The target is the epsilon subunit of the F0F1 ATP synthase from Psychroflexus, or possibly one domain of it. The site lies mostly on strands, with a few loop residues, and mixes hydrophobic side chains with acidic ones. The binder is a nanobody of 117 residues, numbered sequentially along the chain and not by an antibody scheme. Nothing here has been measured: the structures and the changes in binding all come from a model.

Target sequence: MHLEIVSPEDIILSEEVKSVSVPGMSGEFQILDNHAPVVSVLQKGTIKLDSSVTLPKKSKDKFYEKESKYNFDISGGVIELQDNKVVILID

Starting nanobody: QVQLAESGGGLVQPGGSLRLSCSASGGNDRFFSMGWYRQAPGKQRELVASIVGVLGRTTNYADSVKGRFTISRDNVEKRVYLEMNNLKPEDTAVYYCNAQFLSREYWGQGTQVTVSS

Folding the sequences together gives this model.
Amino acid sequence: MHLEIVSPEDIILSEEVKSVSVPGMSGEFQILDNHAPVVSVLQKGTIKLDSSVTLPKKSKDKFYEKESKYNFDISGGVIELQDNKVVILID
Amino acid sequence: QVQLAESGGGLVQPGGSLRLSCSASGGNDRFFSMGWYRQAPGKQRELVASIVGVLGRTTNYADSVKGRFTISRDNVEKRVYLEMNNLKPEDTAVYYCNAQFLSREYWGQGTQVTVSS
């Protein structure tokens, strides 16, 4: 599936991923290929990607590696998914 | 700083058509919602049409424009359009592009549409 992580000023990540975990309002949840369409609010927490993802050079310092995953801390946001396209808006 | 720019306004006779365009600069264009508002002299600004969802999932229209106006998004050109058909004198207003990214809201400076015989 294609994942974009976007801030008001920049596209932080735009890559093919196998999975992404996000901090939903009711707890962490994971998105895999062919997940049903969703729009959800994200709380403060961590976005997690498997380490097979190629991080863009300009953004790689925003991620840290923990337990064989790339981690990106956020203060909140929105996730939208449709047709194996995932967009995460953060501030 | 994100800035929105409208174009395509002008003078047109009743029954005519116009196409408004809105582009964003100074940031990314991944807005959760984009839309068009209008304001006639002495009236409050009102929603005309909107697209909600970065992926363009839901469109909304004011009752007064349903069936005549169409909002669309071009993800290649990074633009939002308002196709206005069968224009009426009541459609005369300044039309504003609006965009939202989470709690952030952006407005264009507006483009005049005048429908007059």
């Amino acid at each position: 599936m294609h994942l974009e992580i976007v801030s008001p000023e920049d596209i932080i990540l735009s890559e093919e991923v196998k999975s992404v975990s996000v901090p939903g309002m009711s707890g962490e949840f994971q998105i895999l290929d062919n997940h049903a369409p969703v729009v959800s609010v994200l709380q403060k927490g961590t976005i997690k990607l498997d380490s097979s993802v190629t991080l863009p050079k300009k953004s790689k310092d925003k991620f840290y590696e923990k337990e064989s995953k790339y981690n990106f801390d956020i203060s909140g946001g929105v996730i939208e998914l449709q047709d194996n396209k995932v967009v995460i808006l953060i501030d | 700083q994100v800035q929105l720019a409208e174009s395509g306004g002008g003078l047109v006779q009743p029954g005519g058509s116009l196409r408004l365009s809105c582009s964003a600069s100074g940031g990314n264009d991944r807005f959760f919602s984009m839309g068009w508002y209008r304001q006639a002299p002495g009236k409050q600004r009102e929603l005309v049409a909107s697209i909600v969802g970065v992926l363009g999932r839901t469109t909304n229209y004011a009752d007064s424009v349903k069936g005549r106006f169409t909002i669309s998004r071009d993800n290649v050109e990074k633009r939002v359009y308002l196709e206005m058909n069968n224009l009426k004198p009541e459609d005369t207003a300044v039309y504003y592009c609006n965009a939202q990214f989470l709690s952030r809201e952006y407005w264009g400076q507006g483009t005049q549409v005048t429908v007059s015989s």

The target's hydrophobic residues at the site include Val6, Pro8, Val39, Val78, Val87 and Leu89, and its acidic ones include Glu4, Glu9, Glu80 and Asp91. Each mutant is made from, and compared with, the best design so far, called the current lead.

## Mutant 1: S33A

Q: The binder's Ser33, in CDR1, has no lasting contact with the target. What does S33A do?

A: Computed binding is essentially unchanged, and the starting design remains the current lead. Ala33 makes no lasting contact either, so the hydroxyl seems to matter little.

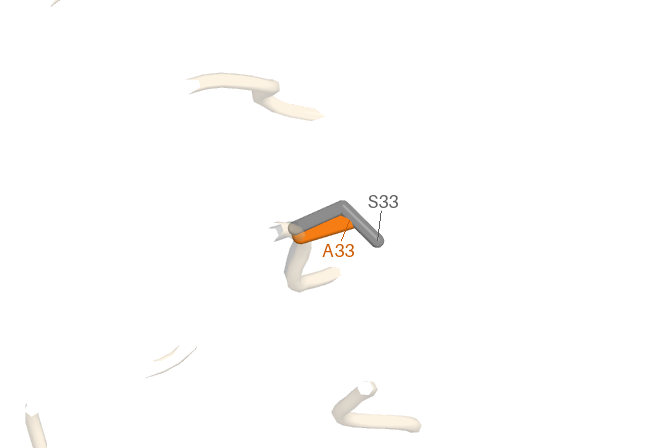
The S33A site, with no target residue near enough to draw; in the close-ups, old side chains are gray, new ones orange and target residues blue. Here and below, any dashes link polar atoms that lie close in one sampled model; the text goes by what most predictions agree on, which may be fewer bonds.

## Mutant 2: N28M+Y106I

Q: The binder's Asn28, in CDR1, rests on the target's Val6 and hydrogen-bonds to the backbone of Ser7 and Pro8. Tyr106, in CDR3, only grazes that Pro8. How does N28M+Y106I fare?

A: It is predicted to weaken binding greatly and is dropped. The model cannot place this mutant with confidence, so there are no new contacts to interpret, and neither replacement can be singled out.

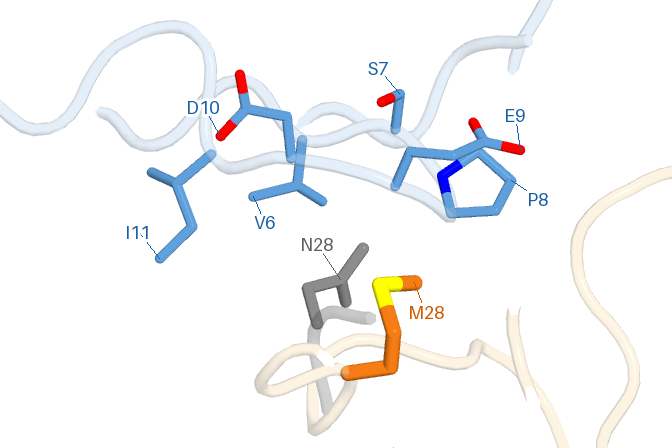
N28M beside target residues Val6 through Ile11.

## Mutant 3: L55M+L102F

Q: The binder's Leu55, in CDR2, lies against the target's Glu80 and Gln82, its backbone hydrogen-bonding to Glu80. Leu102, in CDR3, covers the target's Gly77, Val78, Leu89, Ile90 and Asp91. What follows from L55M+L102F?

A: The pair is expected to reduce affinity and is not kept. Met55 reaches the target's Lys85 but loses the hydrogen bond, while Phe102 trades Ile90 for Gly76. The binder's Ser103 now bonds to Asp91, and Arg104 loses both its salt bridge there and its contact with Pro8. The ring may displace CDR3, though either replacement could be responsible.

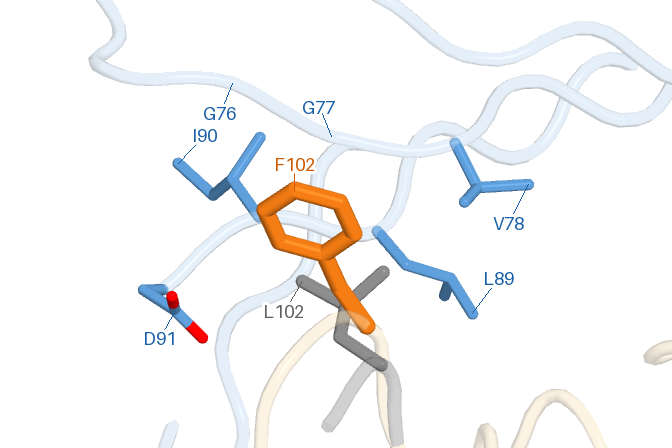
L102F with the target's Gly76, Gly77, Val78, Leu89, Ile90 and Asp91.

## Mutant 4: F101Y

Q: The binder's Phe101, in CDR3, sits among the target's Val6, Ser7, Pro8, Leu89 and Ile90. What happens when F101Y adds a hydroxyl?

A: Predicted binding holds level, so the current lead stays. Tyr101 keeps most of the packing and hydrogen-bonds to the backbone of the target's Val6 and Ile90. Those bonds may just repay the cost of taking the hydroxyl out of water.

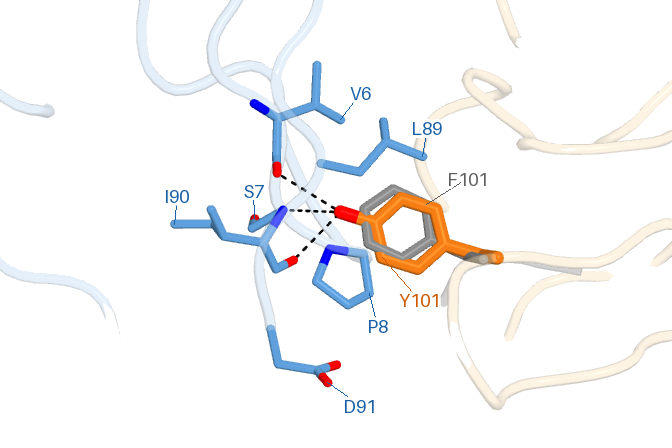
F101Y among the target's Val6, Ser7, Pro8, Leu89, Ile90 and Asp91.

## Mutant 5: L102P

Q: The binder's Leu102 spans the target's Gly77, Val78 and Leu89 through Asp91. What is the effect of L102P?

A: Computed binding goes down, and leucine stays. Pro102 retains only Val78 and Leu89, and the binder's Phe32 leaves the target's Val39. New links from the binder's Ser103 to Asp91 and Arg104 to Glu9 do not compensate. Proline probably covers too little of this patch and may also bend the loop.

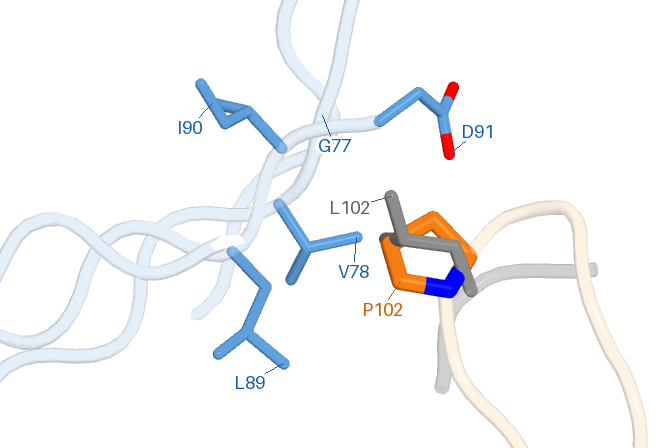
L102P facing the target's Gly77, Val78, Leu89, Ile90 and Asp91.

## Mutant 6: R57Q

Q: The binder's Arg57, in CDR2, lies along the target's Glu80 and Gln82. It forms a salt bridge with Glu80 and hydrogen-bonds to Gln82 and the Leu81 backbone. What does R57Q change?

A: Expected affinity hardly moves, and the current lead stands. Yet Gln57 holds none of those contacts. Polar interactions near water often gain little over being solvated, which may be the case here.

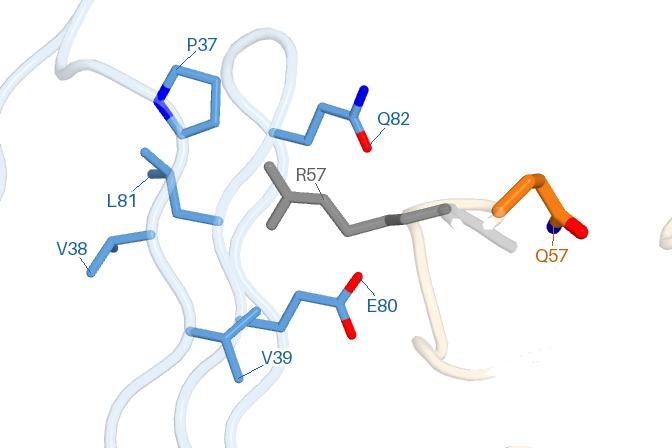
R57Q near the target's Pro37 through Val39 and Glu80 through Gln82.

## Mutant 7: R30G

Q: The binder's Arg30, in CDR1, pairs with the target's Glu4 and leans on Val6. How does R30G compare?

A: A large loss of affinity is expected, and the mutant is discarded. Gly30 only brushes the target's Val6 and Leu89, and the binder's Asn28 loses its backbone hydrogen bond to Pro8. Glycine probably leaves Val6 less covered and loosens CDR1.

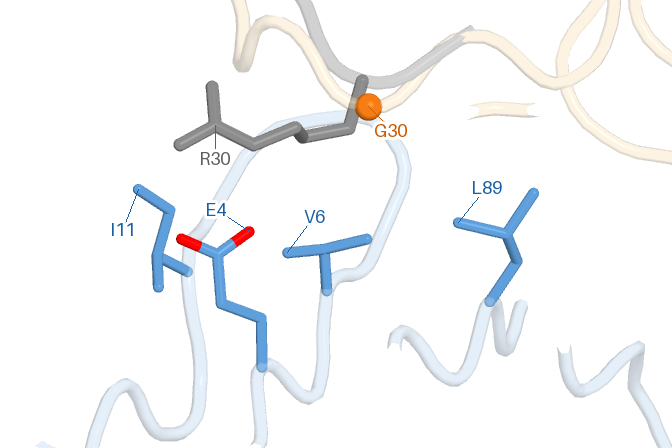
R30G with the target's Glu4, Val6, Ile11 and Leu89.

## Mutant 8: N28P+G53S

Q: The binder's Asn28 contacts the target's Val6 and the Ser7 and Pro8 backbone, while Gly53, in CDR2, just skims Glu80. Where does N28P+G53S land?

A: Computed binding stays about the same, and neither replacement is kept. Pro28 gives up the hydrogen bonds and rests on the target's Pro8, and Ser53 bonds to Glu80. The binder's Asp29 meets the target's Ile11, while Phe32 leaves Val39. Gains and losses may cancel, but Asn28's bonds appear replaceable.

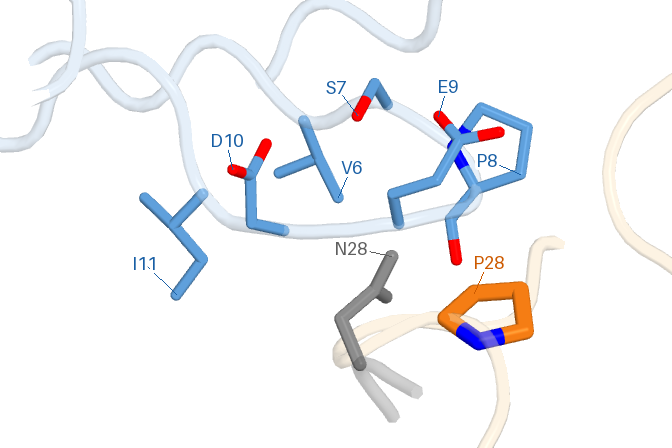
N28P alongside the target's Val6 through Ile11.

## Mutant 9: F101Q

Q: The ring of the binder's Phe101 lies between the target's Val6 through Pro8 and its Leu89 and Ile90. What comes of F101Q?

A: This replacement is predicted to weaken binding sharply and is set aside. Gln101 keeps only a faint contact with Pro8. The binder's Asn28 loses its backbone bond to Pro8, and Arg104 switches from the target's Asp91 to Glu9 as Ser103 takes up Asp91. A flexible amide apparently cannot fill the hydrophobic space that suits phenylalanine or tyrosine.

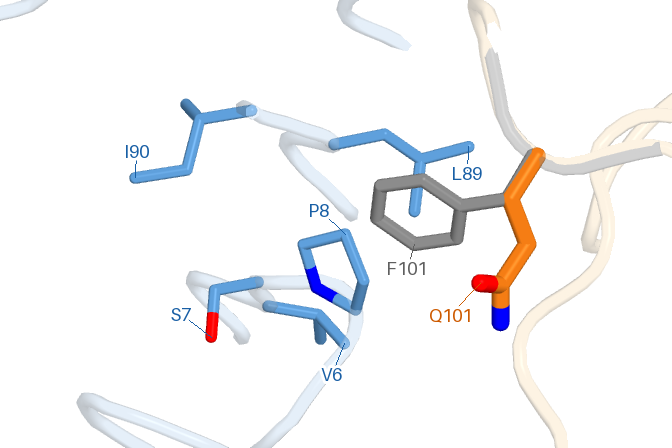
F101Q among the target's Val6, Ser7, Pro8, Leu89 and Ile90.

## Mutant 10: R30V

Q: The binder's Arg30 offers a charge to the target's Glu4 and nonpolar surface to Val6. What does R30V do?

A: No real change in affinity is predicted, and the current lead is retained. Val30 loses the salt bridge but still touches Val6. Set beside glycine, this suggests that having a side chain to pack and steady the loop matters more than the charge.

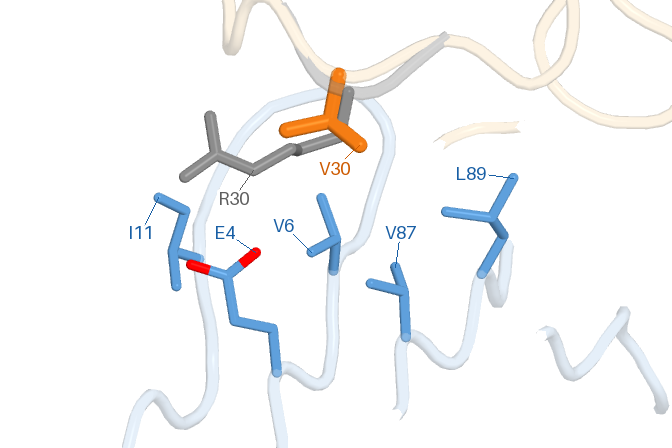
R30V with the target's Glu4, Val6, Ile11, Val87 and Leu89.

## Mutant 11: G56F

Q: The binder's Gly56, in CDR2, makes no persistent contact with the target. What is the result of G56F?

A: It is predicted to strengthen binding and becomes the current lead. Phe56 lies against the target's Pro37, Val38, Val39 and Gln82, and its backbone hydrogen-bonds to Glu80. A bulky nonpolar side chain probably helps by burying more surface and settling the loop.

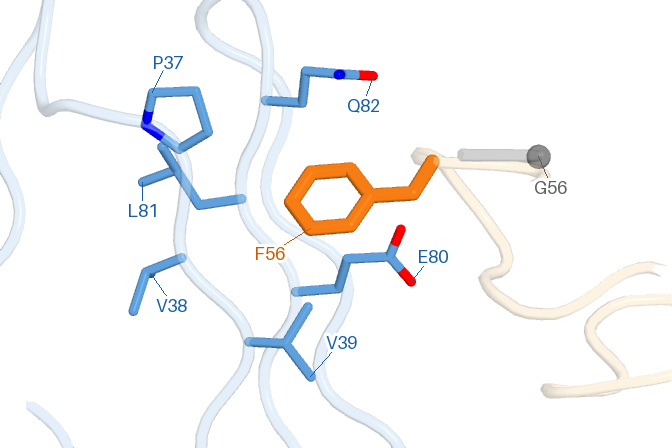
G56F near the target's Pro37 through Val39 and Glu80 through Gln82.

## Mutant 12: N28P+R57G

Q: In the current lead, the binder's Asn28 touches the target's Val6 and Asp10 and bonds to the Ser7 and Pro8 backbone. Arg57 no longer has a lasting contact. How does N28P+R57G perform?

A: Computed binding goes up, and both replacements are carried forward. Pro28 rests on the target's Pro8, the binder's Asp29 meets Ile11, and Gly57 stays clear of the target. The contacts do not explain the gain. Proline might stiffen CDR1, or glycine might relax CDR2, but neither is tested alone.

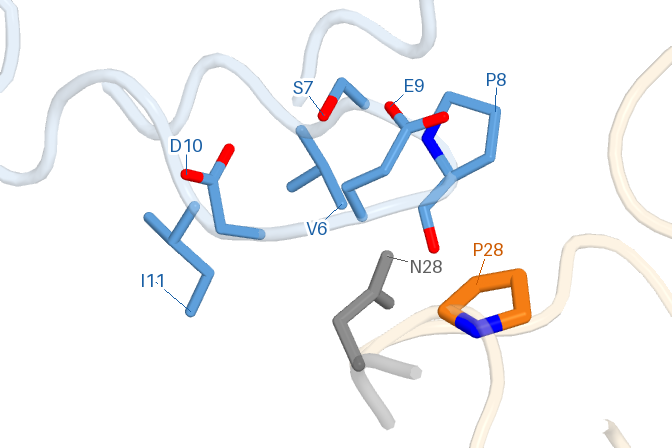
N28P next to the target's Val6 through Ile11.

## Mutant 13: L102R+R104Y

Q: The binder's Leu102 covers the target's patch around Val78 and Leu89. Arg104, also in CDR3, touches the target's Pro8 and forms a salt bridge with Asp91. What about L102R+R104Y?

A: Affinity is expected to fall, so the pair is left behind. Arg102 takes over the salt bridge and still meets Gly77 and Leu89, but loses Val78 and Ile90. Tyr104 keeps only Pro8. Moving the charge may cost hydrophobic packing, although the two effects cannot be separated.

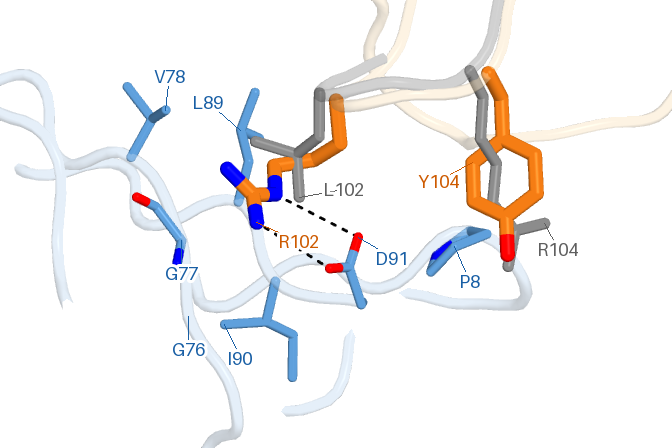
L102R+R104Y with the target's Pro8, Gly76 through Val78 and Leu89 through Asp91.

## Mutant 14: F56V+R104H

Q: The binder's Phe56 contacts the target's Pro37 through Val39, Glu80 and Gln82, while Arg104 engages Pro8 and Asp91. What does F56V+R104H bring?

A: Together they are predicted to weaken binding, and the current lead holds. Val56 keeps the Glu80 backbone bond and the Gln82 contact but falls short of Pro37 through Val39. His104 leaves Pro8 and offers Asp91 a hydrogen bond in place of the salt bridge. The smaller side chain, the lost charge or both could account for this.

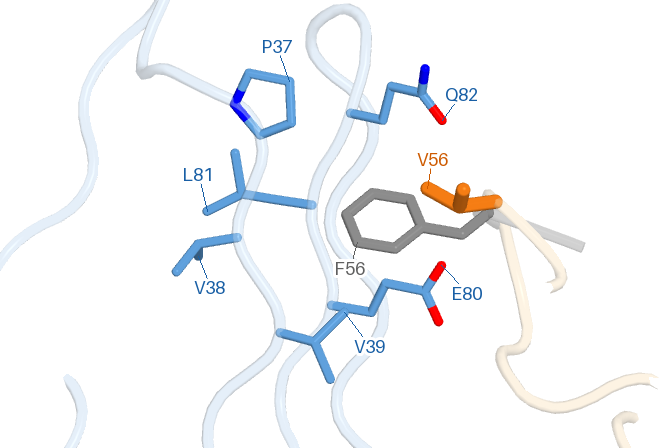
F56V beside the target's Pro37 through Val39 and Glu80 through Gln82.

## Mutant 15: G53N+L102N

Q: The binder's Gly53 is at the edge of contact with the target's Glu80, and Leu102 lies over Val78, Leu89 and their neighbors. How does G53N+L102N turn out?

A: Computed binding goes down steeply, and the mutant is dropped. No reliable bound structure emerges. An amide at 102 plausibly suits that hydrophobic patch poorly, but Asn53 could also be responsible.

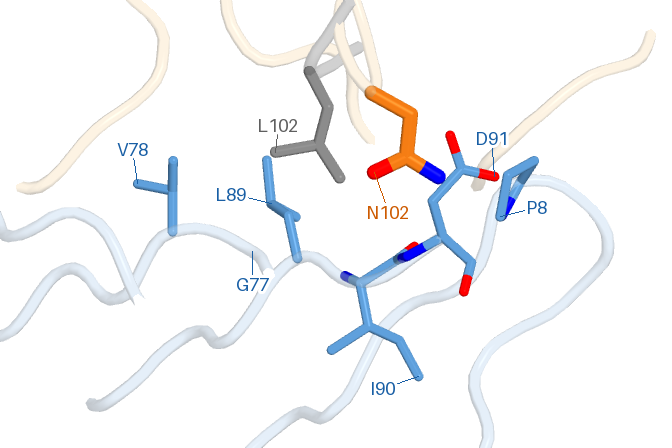
L102N, laid onto the earlier design's pose, with the target's Pro8, Gly77, Val78 and Leu89 through Asp91.

## Mutant 16: G53S

Q: The binder's Gly53 has only its glancing contact with the target's Glu80. What does G53S do on its own?

A: Predicted affinity is much the same, so glycine stays. Ser53 hydrogen-bonds to Glu80 and the binder's Val54 moves against it, but Phe56 loses its backbone bond to that residue. One bond seems simply to replace another.

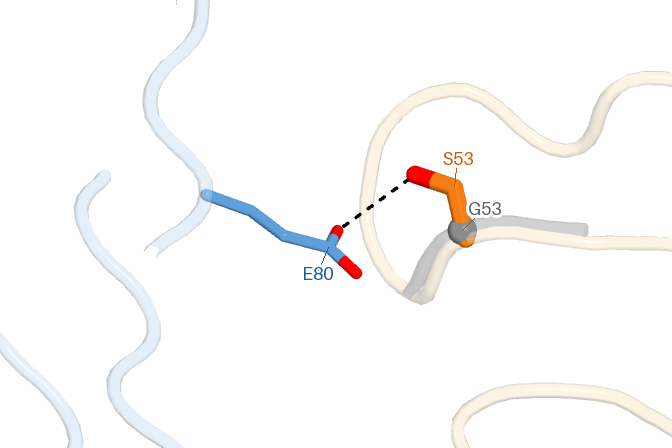
G53S with the target's Glu80.

## Mutant 17: D29V

Q: The binder's Asp29, in CDR1, lies against the target's Ile11. What is the effect of D29V?

A: It is expected to enhance affinity and becomes the current lead. Val29 itself has no lasting contact, but the binder's Pro28 now reaches the target's Val6, Glu9 and Asp10. Meanwhile the binder's Arg30 leaves Val6 and Phe32 leaves Leu89. Removing a negative charge near the acidic Glu9 and Asp10 may let the loop settle more favorably.

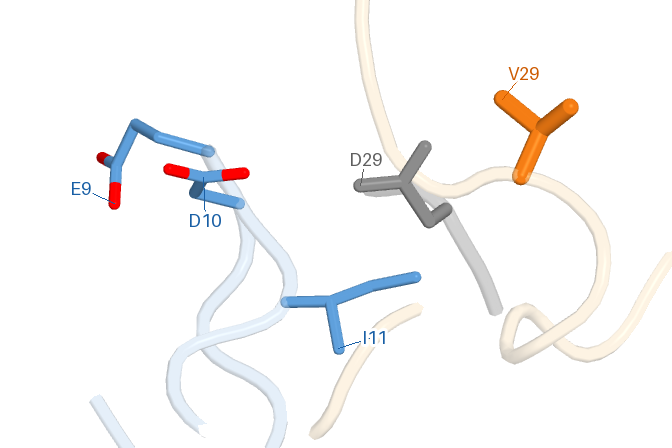
D29V near the target's Glu9, Asp10 and Ile11.

## Mutant 18: F101G

Q: In the current lead, the binder's Phe101 contacts the target's Val6, Ser7, Pro8 and Leu89. What happens with F101G?

A: Computed binding goes down by a wide margin, and phenylalanine stays. Gly101 makes no lasting contact, and the binder's Phe32 and Arg104 lose the target's Pro8 and Asp91, respectively. Its Phe31 moves onto Leu89 and Ser103 bonds to Asp91, without making up the loss. As with glutamine, the missing ring is the likely cause.

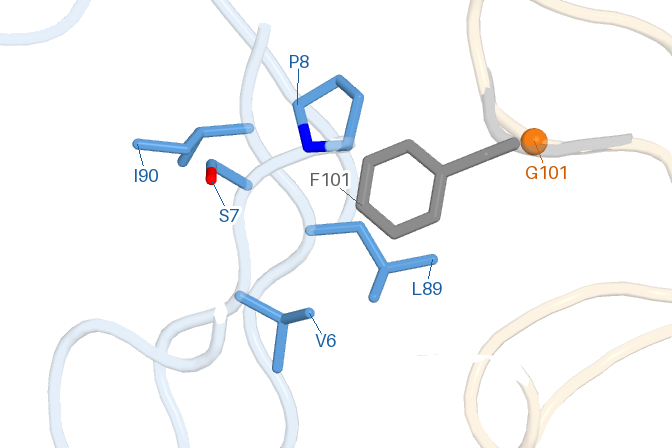
F101G among the target's Val6, Ser7, Pro8, Leu89 and Ile90.

## Mutant 19: F56I

Q: The binder's Phe56 now touches the target's Pro37, Val39 and Gln82. How does F56I compare?

A: Expected affinity is about equal, and the current lead is unchanged. Ile56 keeps Gln82 and restores the backbone bond to Glu80, but misses Pro37 and Val39, and the binder's Val54 leaves Leu89. The ring therefore seems optional. Since Val56 made similar contacts, R104H may explain some of that earlier pair's loss.

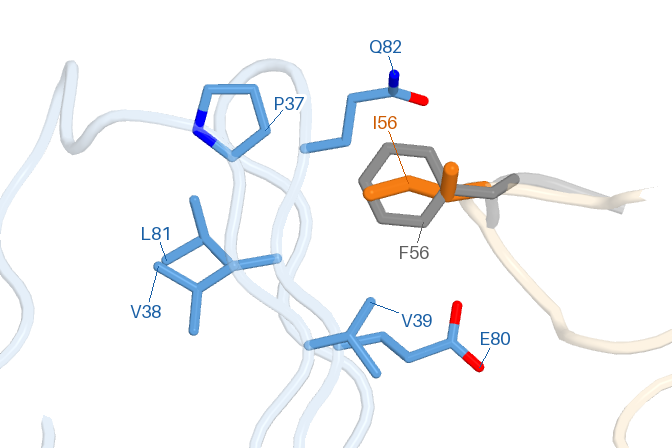
F56I near the target's Pro37 through Val39 and Glu80 through Gln82.

## The design and its target

The best design overall carries N28P+D29V+G56F+R57G. It is predicted to bind far more strongly than the starting nanobody, and its interface is modelled with confidence.

Final nanobody: QVQLAESGGGLVQPGGSLRLSCSASGGPVRFFSMGWYRQAPGKQRELVASIVGVLFGTTNYADSVKGRFTISRDNVEKRVYLEMNNLKPEDTAVYYCNAQFLSREYWGQGTQVTVSS

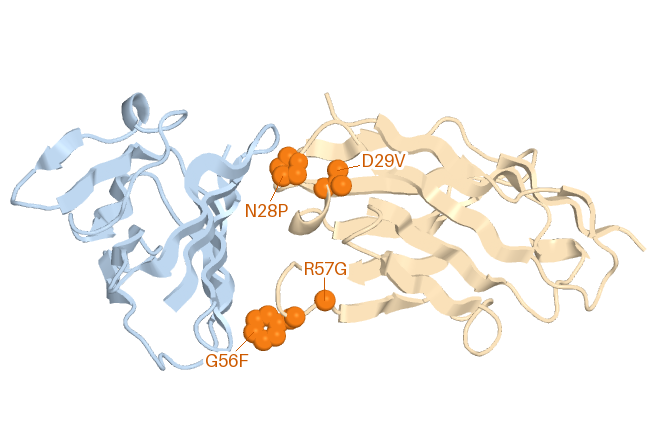
The final complex, with the target pale blue, the binder pale orange and the side chains that differ from the start as orange spheres.

The predictions favor hydrophobic coverage anchored in CDR3. Binder position 101 needs an aromatic ring, phenylalanine or tyrosine, against the target's Pro8 and Leu89. Leucine suits 102, over the target's Val78 and Leu89, and arginine suits 104, near Glu9 and Asp91. Every mutant altering either has lower computed binding, though only L102P isolates a replacement.

In CDR2, the binder's Val54 and Leu55 cover the target's Val87 and bond to Glu80 through their backbones. The predictions favor phenylalanine or isoleucine at 56, beside the target's Gln82, while 57 needs no charge. In CDR1, they favor valine over aspartate at 29 and accept proline at 28. Position 30 takes arginine or valine, and the binder's Phe31 covers the target's Val6, Ile11 and Val87.

The choices to avoid are glycine at 30 or 101, glutamine at 101, proline at 102 and probably polar side chains at 102. Extra hydrogen bonds from Ser53 or Tyr101 bring no predicted gain, so well-fitted nonpolar side chains deserve attention first.